The binder covered a largely helical surface of a carboxymuconolactone decarboxylase-like domain-containing protein from Croceibacterium. Leucine, tryptophan and alanine side chains formed a hydrophobic patch there, bordered by charged residues and a glutamine-bearing loop.

The target's sequence was: MYDFIDRPLVRQDRNVQLFVWSMRQWASAALDGRCVCRLVSCAFRSAELKDAVEPLHQAMHALCHHGHTSMRFGAVQRSAITEHEAILLSALIAAGNGQHRTLDTICTALVTSEAAPVLSASLQALSGAFADAELGFATVNG

The 77-residue minibinder started as: MVKKLKKMSDEEFGELIKEFAENIDDPEIKEKLKEIAEADNKAEKLKEFAEEALRKYGNLDINILLTVLIDIYERRA

Computed backbone of the complex, before any changes:
């Protein structure tokens, strides 16, 4: 988490850039009442991430409709990673490292108890799809 | 284990760039991408455009999108 907060997005690895970019595109389109998926779907398909499109939608829907607080995603042109974006990156790392208790703790902190299992499953699917595309979030320390 | 990625021809890369252009609302960006899709040195022109988008116009979301697209192509070329 603290490795990302206030860090410039342009200096991050491609997995972080693509995920944060996709979140911001989703949130921007949802705020405008537009269908969110076409540009994100195109980018994800080109990156071998077609299986990440639906999990991204499910995760963002849970965060926006069932969040304990209003999520503060960066505007699409914001240079720095926000706190909520950093928390979600930490969750993807936990999922990629198989740290299911950590992932569940983060999800219950972010959304209602009814939505937490959906968010957790969605983030696991996202992290798995990114790993399968050679964009994995797991640390190499293992 | 490293997965083998399907190779992408220059023609396939051009078609991918056109697909992105169809999904971008800004008419200037859309037309520039269509021009690049037909050029001989697509990856070089995309890199120049990605840098210009950020440096001259502060367009971070386009810079990141194009940077990721270029990396995908270079991994699959």
């Amino acid at each position: 988490m603290y490795d990302f907060i206030d860090r410039p997005l342009v200096r991050q690895d491609r997995n972080v850039q693509l995920f944060v970019w996709s979140m911001r595109q989703w949130a921007s389109a949802a705020l405008d009442g537009r269908c969110v998926c076409r540009l994100v779907s195109c980018a994800f398909r080109s990156a071998e991430l077609k299986d990440a499109v639906e999990p991204l939608h499910q995760a963002m829907h849970a965060l926006c409709h069932h969040g304990h607080t209003s999520m503060r995603f960066g505007a699409v042109q914001r240079s720095a990673i926000t706190e909520h974006e950093a928390i979600l990156l930490s969750a993807l790392i936990a999922a990629g490292n198989g740290q299911h208790r950590t992932l569940d703790t983060i999800c219950t902190a972010l959304v209602t108890s009814e939505a937490a299992p959906v968010l957790s499953a969605s983030l696991q699917a996202l992290s798995g799809a990114f790993a399968d595309a050679e964009l994995g979030f797991a640390t190499v320390n293992g | 284990m490293v997965k083998k990625l399907k190779k992408m021809s220059d023609e396939e890369f051009g078609e991918l760039i056109k697909e992105f252009a169809e999904n971008i609302d800004d008419p200037e960006i859309k037309e520039k991408l269509k021009e690049i899709a037909e050029a001989d040195n697509k990856a070089e022109k995309l890199k120049e455009f990605a840098e210009e988008a950020l440096r001259k116009y502060g367009n971070l979301d386009i810079n990141i999108l194009l940077t990721v697209l270029i990396d995908i192509y270079e991994r699959r070329a």

Every structure and every verdict on binding here came from computation, with nothing measured. Each round altered the parent sequence, meaning the best design so far, and was judged against it. The residues changed were always the binder's, and the partners they touched were the target's.

Round 1 changed V to L at position 68, in the binder's fourth helix, where valine rested on the target's L18. The change was predicted to be strongly detrimental. Leucine also reached A43, but binder positions 59 to 61 lost hydrogen bonds to the target's Q77, suggesting that the longer side chain had shifted the helix.

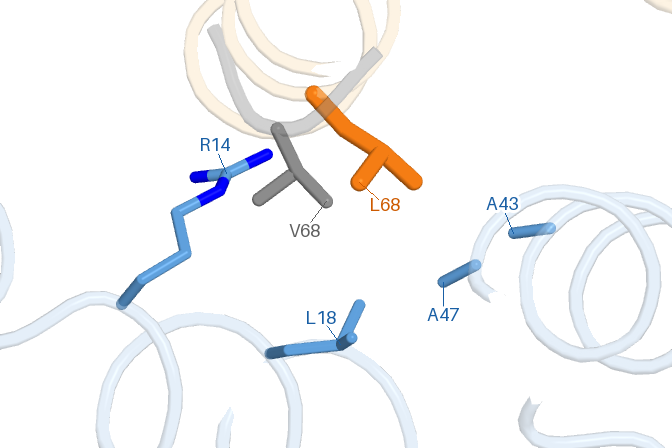
V to L at position 68 near R14, L18, A43 and A47, with the old side chain gray, the new one orange and target residues blue. The close-ups each come from a single predicted structure, whose polar contacts are dashed; only those that persist from model to model count as bonds in the text.

Round 2 combined N to H at position 23, N to D at 59 and T to N at 67. The old residues lay against R38 and L39, hydrogen-bonded to Q77 and touched R14, respectively. This binder was predicted to stick far worse than the parent. Those contacts survived and histidine added C42, but binder L60 and D61 each lost an interaction with Q77. No single change could be blamed.

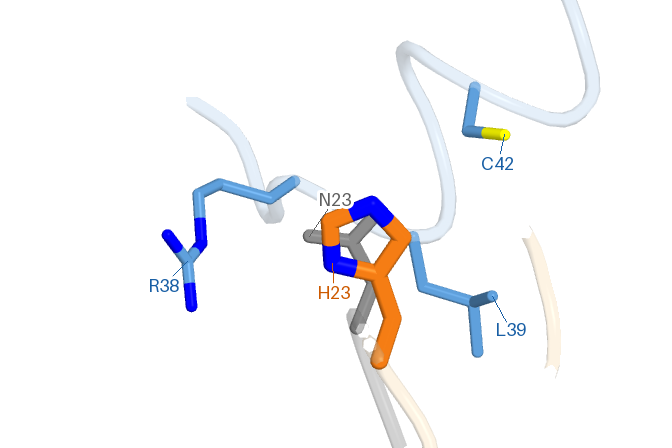
N to H at position 23, with target R38, L39 and C42.

Round 3 changed L to H at position 65, where the fourth helix met W21 and L39. It produced a large loss in predicted binding. No reliable docking emerged, probably because a polar ring was costly to bury between hydrophobic side chains.

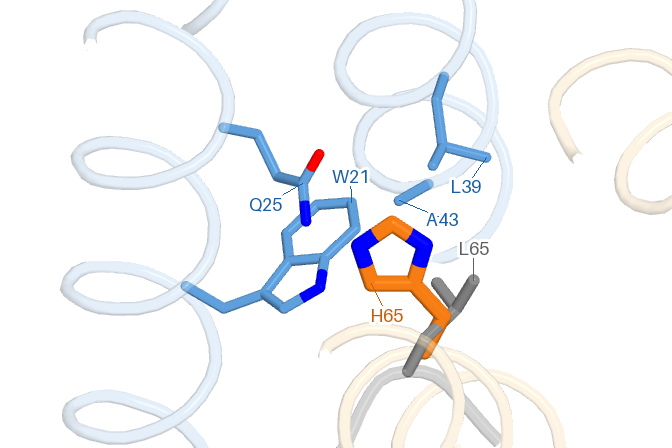
L to H at position 65, overlaid on the parent's pose, with target W21, Q25, L39 and A43.

Round 4 changed K to R at position 3, L to I at 60 and D to A at 61. The lysine grazed D132 and E134, and the leucine held Q77. The aspartate touched V76 and hydrogen-bonded to Q25 and Q77, with backbone bonds to W21 and Q77. Modelled binding appeared essentially unaffected. Arginine found no lasting partner, isoleucine reached V10 and S79, and positions 60 and 61 kept their backbone bonds, which perhaps mattered more than the aspartate side chain.

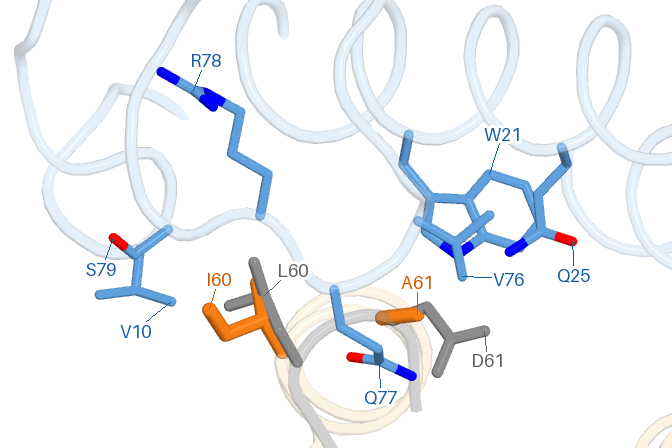
L to I at position 60 and D to A at 61, with target V10, W21, Q25 and V76 through S79.

Round 5 changed I to W at position 64, D to L at 71 and R to M at 76, all in the fourth helix. Isoleucine sat against L9, Q17 and W21, aspartate touched R14, and arginine formed a salt bridge with E48. I read the prediction as a heavy loss. The model could not place this binder with confidence; tryptophan's bulk or the removal of complementary charges could have been responsible.

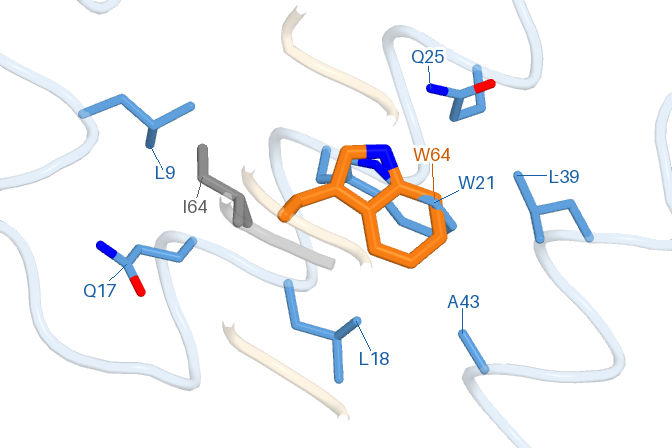
I to W at position 64, overlaid on the parent's pose, with target residues including L9, Q17, L18 and W21.

Round 6 changed F to I at position 20, in the first helix, where the ring covered L39, C42, A43 and S46. Predicted binding improved. Isoleucine touched only L39 and C42, while binder K6 gained a backbone hydrogen bond to E48. The smaller hydrophobic side chain may have let the helix settle more comfortably. This became the parent sequence.

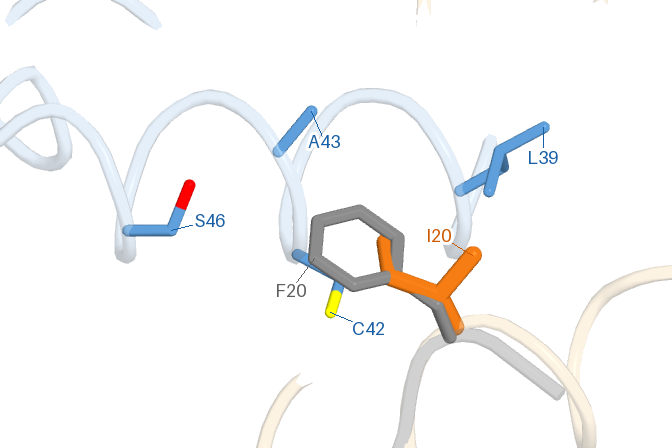
F to I at position 20, with target L39, C42, A43 and S46.

Round 7 changed N to H at position 23, N to D at 59 and L to I at 60. The first asparagine lay on R38 and L39, while the other two residues held Q77. The set was predicted to be detrimental. Those partners remained and isoleucine added V10 and S79, but binder D61 traded side-chain contacts with Q77 for a hydrogen bond to W21. Adjacent changes may have disturbed the fit against the loop.

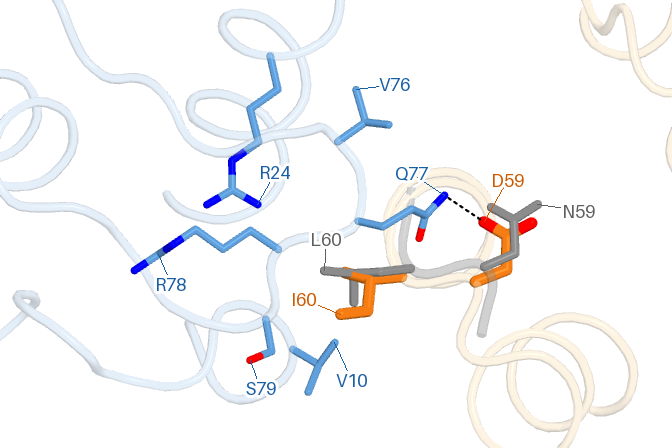
L to I at position 60 and N to D at 59, with target V10, R24 and V76 through S79.

Round 8 again changed N to H at position 23 and N to D at 59, now with D to A at 61, whose aspartate engaged W21, Q25, V76 and Q77. This binder was expected to stick about as well as the parent. Positions 23 and 59 kept their partners, and alanine retained V76 and the backbone bonds, although binder K6 let go of E48. Again the aspartate side chain seemed dispensable.

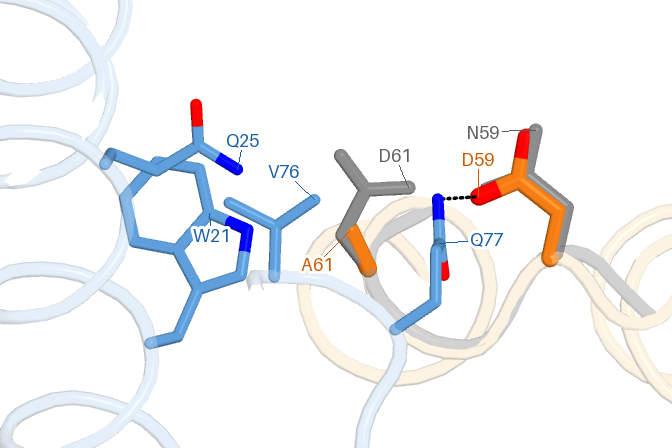
D to A at position 61 and N to D at 59, with target W21, Q25, V76 and Q77.

Round 9 changed M to S at position 1, where methionine only brushed D132, along with N to H at 23, beside R38 and L39, and D to A at 61, beside W21 and the Q77 loop. Together they produced a gain in predicted binding. Serine still just brushed D132, and positions 23 and 61 behaved as in round 8, so the contacts did not explain it. Either the new serine or keeping N59 could have made the difference from that round. All three changes joined I20 in the parent sequence.

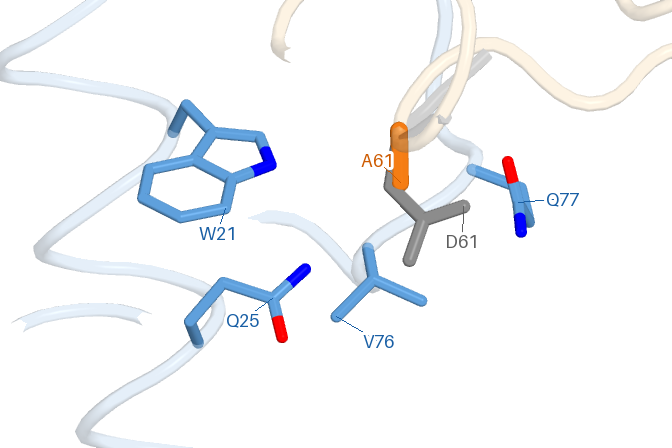
D to A at position 61, with target W21, Q25, V76 and Q77.

Round 10 changed L to N at position 54, V to I at 68 and R to K at 75. Valine rested on L18, while the leucine merely skimmed V10 and the arginine E134 and L135. Computed binding appeared sharply diminished. Isoleucine stayed on L18, lysine had no stable partner, and binder I64 lost V10. Extra bulk at 68 was one suspect, but a polar residue at 54 might also have unsettled the binder's third helix.

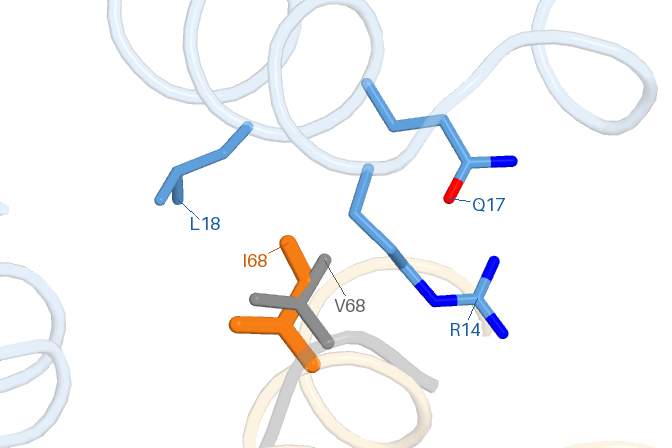
V to I at position 68, with target R14, Q17 and L18.

Round 11 changed K to Y at position 6, V to G at 68 and R to Y at 75. Of the old residues, only valine had a firm contact, with L18; the others grazed E48 and the E134 region. I took the prediction as a major loss. No dependable complex formed. Glycine would remove packing and weaken the helix, though the tyrosines could have contributed.

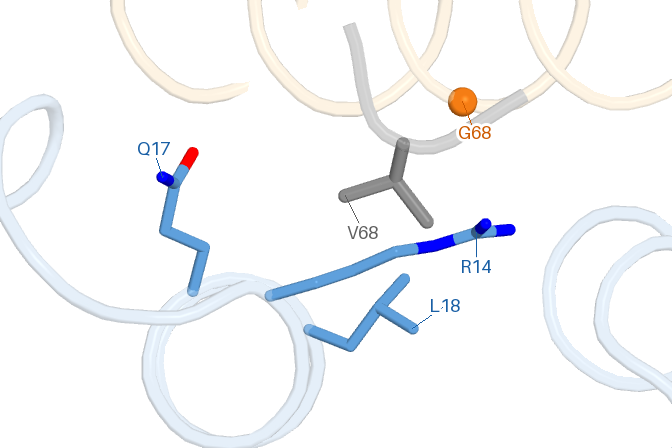
V to G at position 68, with target R14, Q17 and L18.

Round 12 changed L to F at position 5, L to G at 60 and A to E at 61. L5 lay against E48 and A133, L60 against V10 and Q77, and A61 against V76, with the latter two also making backbone hydrogen bonds. Predicted binding suffered badly, and the binder's placement became uncertain. A flexible glycine beside a longer, charged residue plausibly disrupted the start of the fourth helix, although phenylalanine could not be excluded.

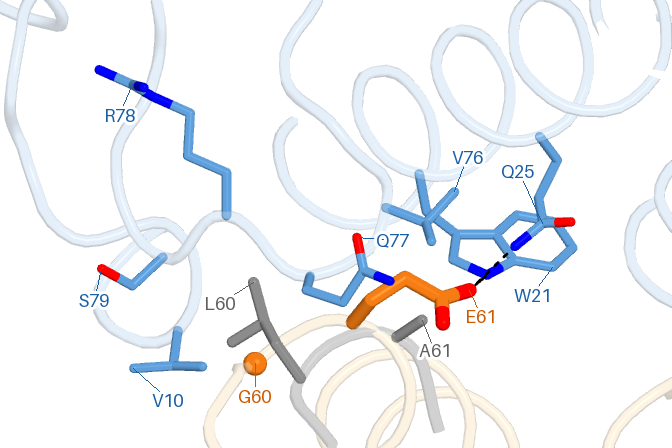
A to E at position 61 and L to G at 60, with target V10, W21, Q25 and V76 through S79.

Round 13 tried V to L at position 68 in the current parent, where valine still rested on L18. The model judged it likely to be detrimental. Leucine added A43 and A47, and binder D71 now formed a salt bridge with R14, but binder L60 lost its packing against Q77 and I64 lost V10. As in round 1, local gains apparently cost contacts farther along the helix.

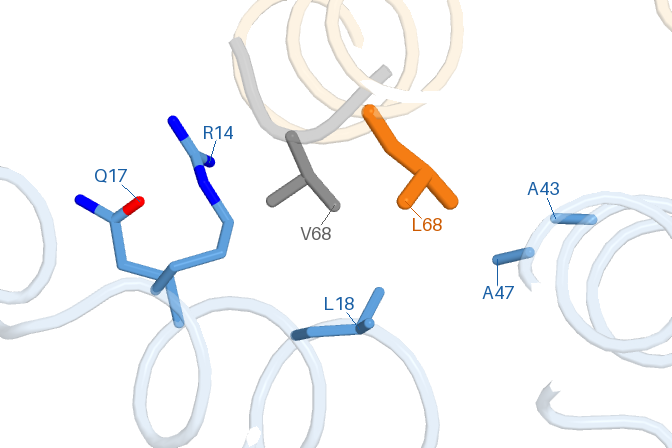
V to L at position 68, with target R14, Q17, L18, A43 and A47.

Round 14 changed I to M at position 64, nestled among L9, V10, Q17 and W21. This binder was predicted to stick much less well. Methionine touched the same residues, so the contacts offered no explanation; perhaps the site preferred isoleucine's compact, branched shape.

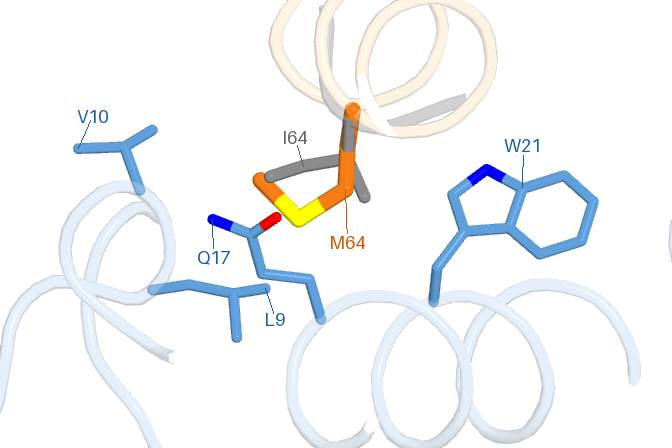
I to M at position 64, with target L9, V10, Q17 and W21.

Round 15 changed N to G at position 41, a loop residue with no persistent target contact. It produced no net change in predicted binding. Glycine likewise stayed clear of the target, and the loop presumably tolerated it.

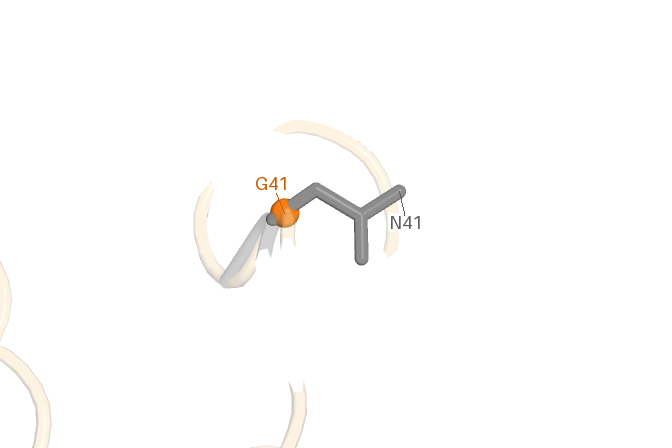
N to G at position 41, with no target residue near enough to draw.

Round 16 changed I to V at position 70, a fourth-helix residue that did not regularly touch the target. Modelled binding appeared unaffected. Valine also stayed off the interface, probably explaining the tolerance, although binder I20 picked up A43.

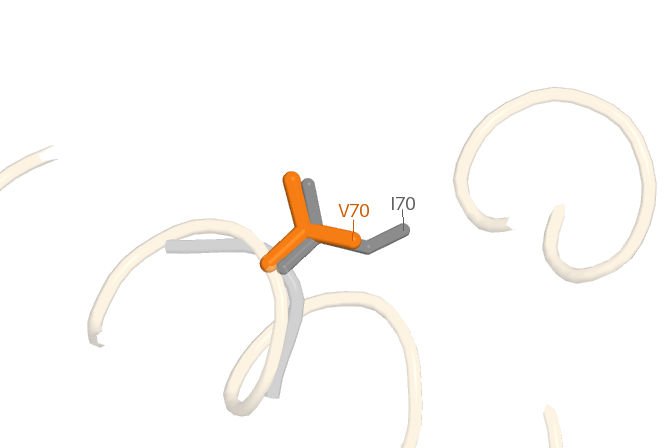
I to V at position 70, with no target residue close enough to show.

Round 17 changed N to D at position 59, L to P at 60 and A to D at 61, all of which hydrogen-bonded to Q77. To my eye, the prediction was a severe loss. Those bonds vanished, as did the one from binder R76 to the backbone of S46, although the aspartate reached Q25. Both aspartates had been tolerated in other backgrounds, so I suspected proline, which has no backbone NH to donate.

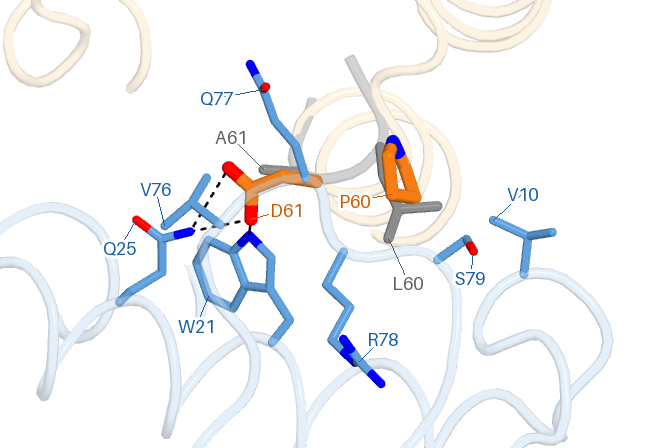
A to D at position 61 and L to P at 60, with target V10, W21, Q25 and V76 through S79.

Round 18 changed L to I at position 54, L to N at 60 and R to E at 76. L54 skimmed V10, L60 held V10 and Q77, and R76 bonded to E48 and the S46 backbone. Predicted binding suffered greatly. Position 54 remained marginal and asparagine bonded to the Q77 backbone, but binder N59 and A61 lost their bonds to Q77. Glutamate made no lasting contact and was probably repelled by E48, so either end of the helix could have been at fault.

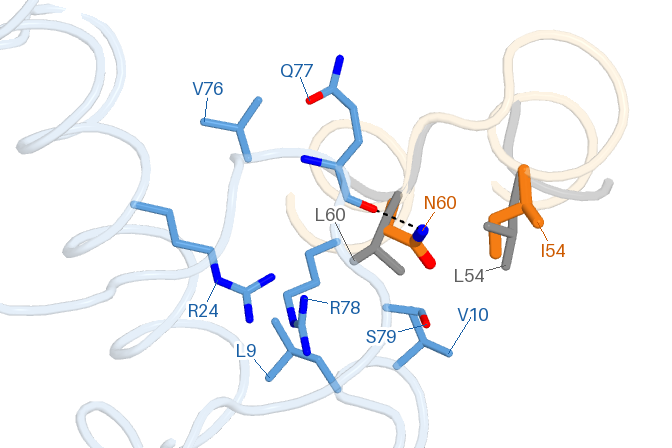
L to N at position 60 and L to I at 54, with target L9, V10, R24 and V76 through S79.

Round 19 changed L to F at position 65, against W21 and L39. The change was predicted to be detrimental. The ring added A43, but binder I20 lost L39 and C42, suggesting that it crowded the first helix away.

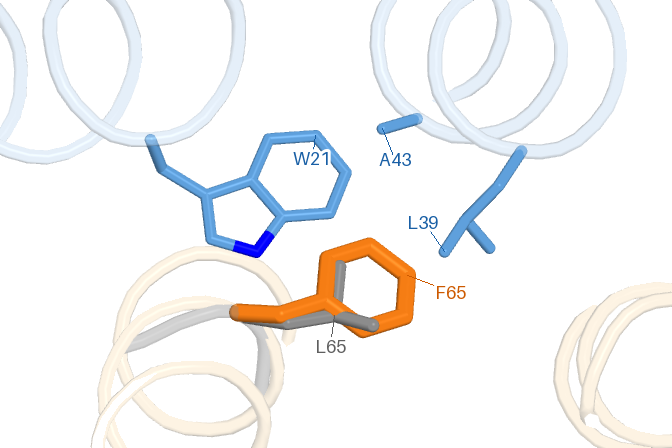
L to F at position 65, with target W21, L39 and A43.

The best design was therefore the one from round 9, carrying S1, I20, H23 and A61. It had a confidently modelled interface and was predicted to bind far better than the start.

Its sequence was: SVKKLKKMSDEEFGELIKEIAEHIDDPEIKEKLKEIAEADNKAEKLKEFAEEALRKYGNLAINILLTVLIDIYERRA

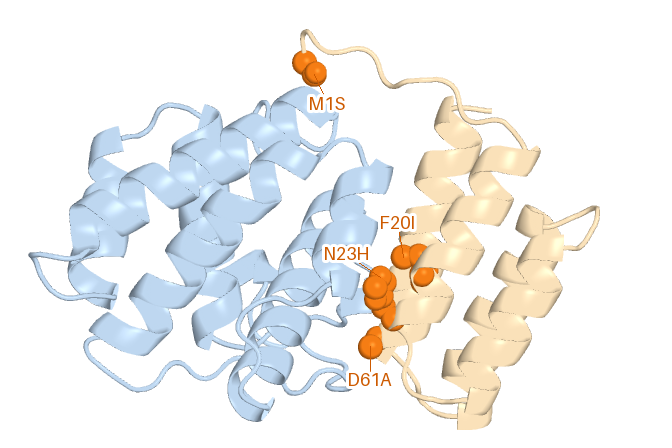
The final complex, with the target pale blue, the binder pale orange and side chains that differ from the start as orange spheres.

What the predictions favored against this target was closely fitted aliphatic packing. The binder's fourth helix carried much of it, with I64 against L9, V10, Q17 and W21, L65 against W21 and L39, and V68 on L18. On the first helix, isoleucine at 20 suited L39 and C42 better than phenylalanine did.

Polar contacts framed that core. The favored design held the target's Q77 through N59 and the backbone of L60 and A61, and it paired binder E19 with target R45 and binder R76 with target E48, though none of these was tested alone. The predictions argued against methionine at 64, histidine or phenylalanine at 65 and leucine at 68. Less directly, they also disfavored glycine or proline at 60, glycine at 68 and removing the positive charge at 76. Reaching additional target residues was no advantage when it loosened the contacts already in place.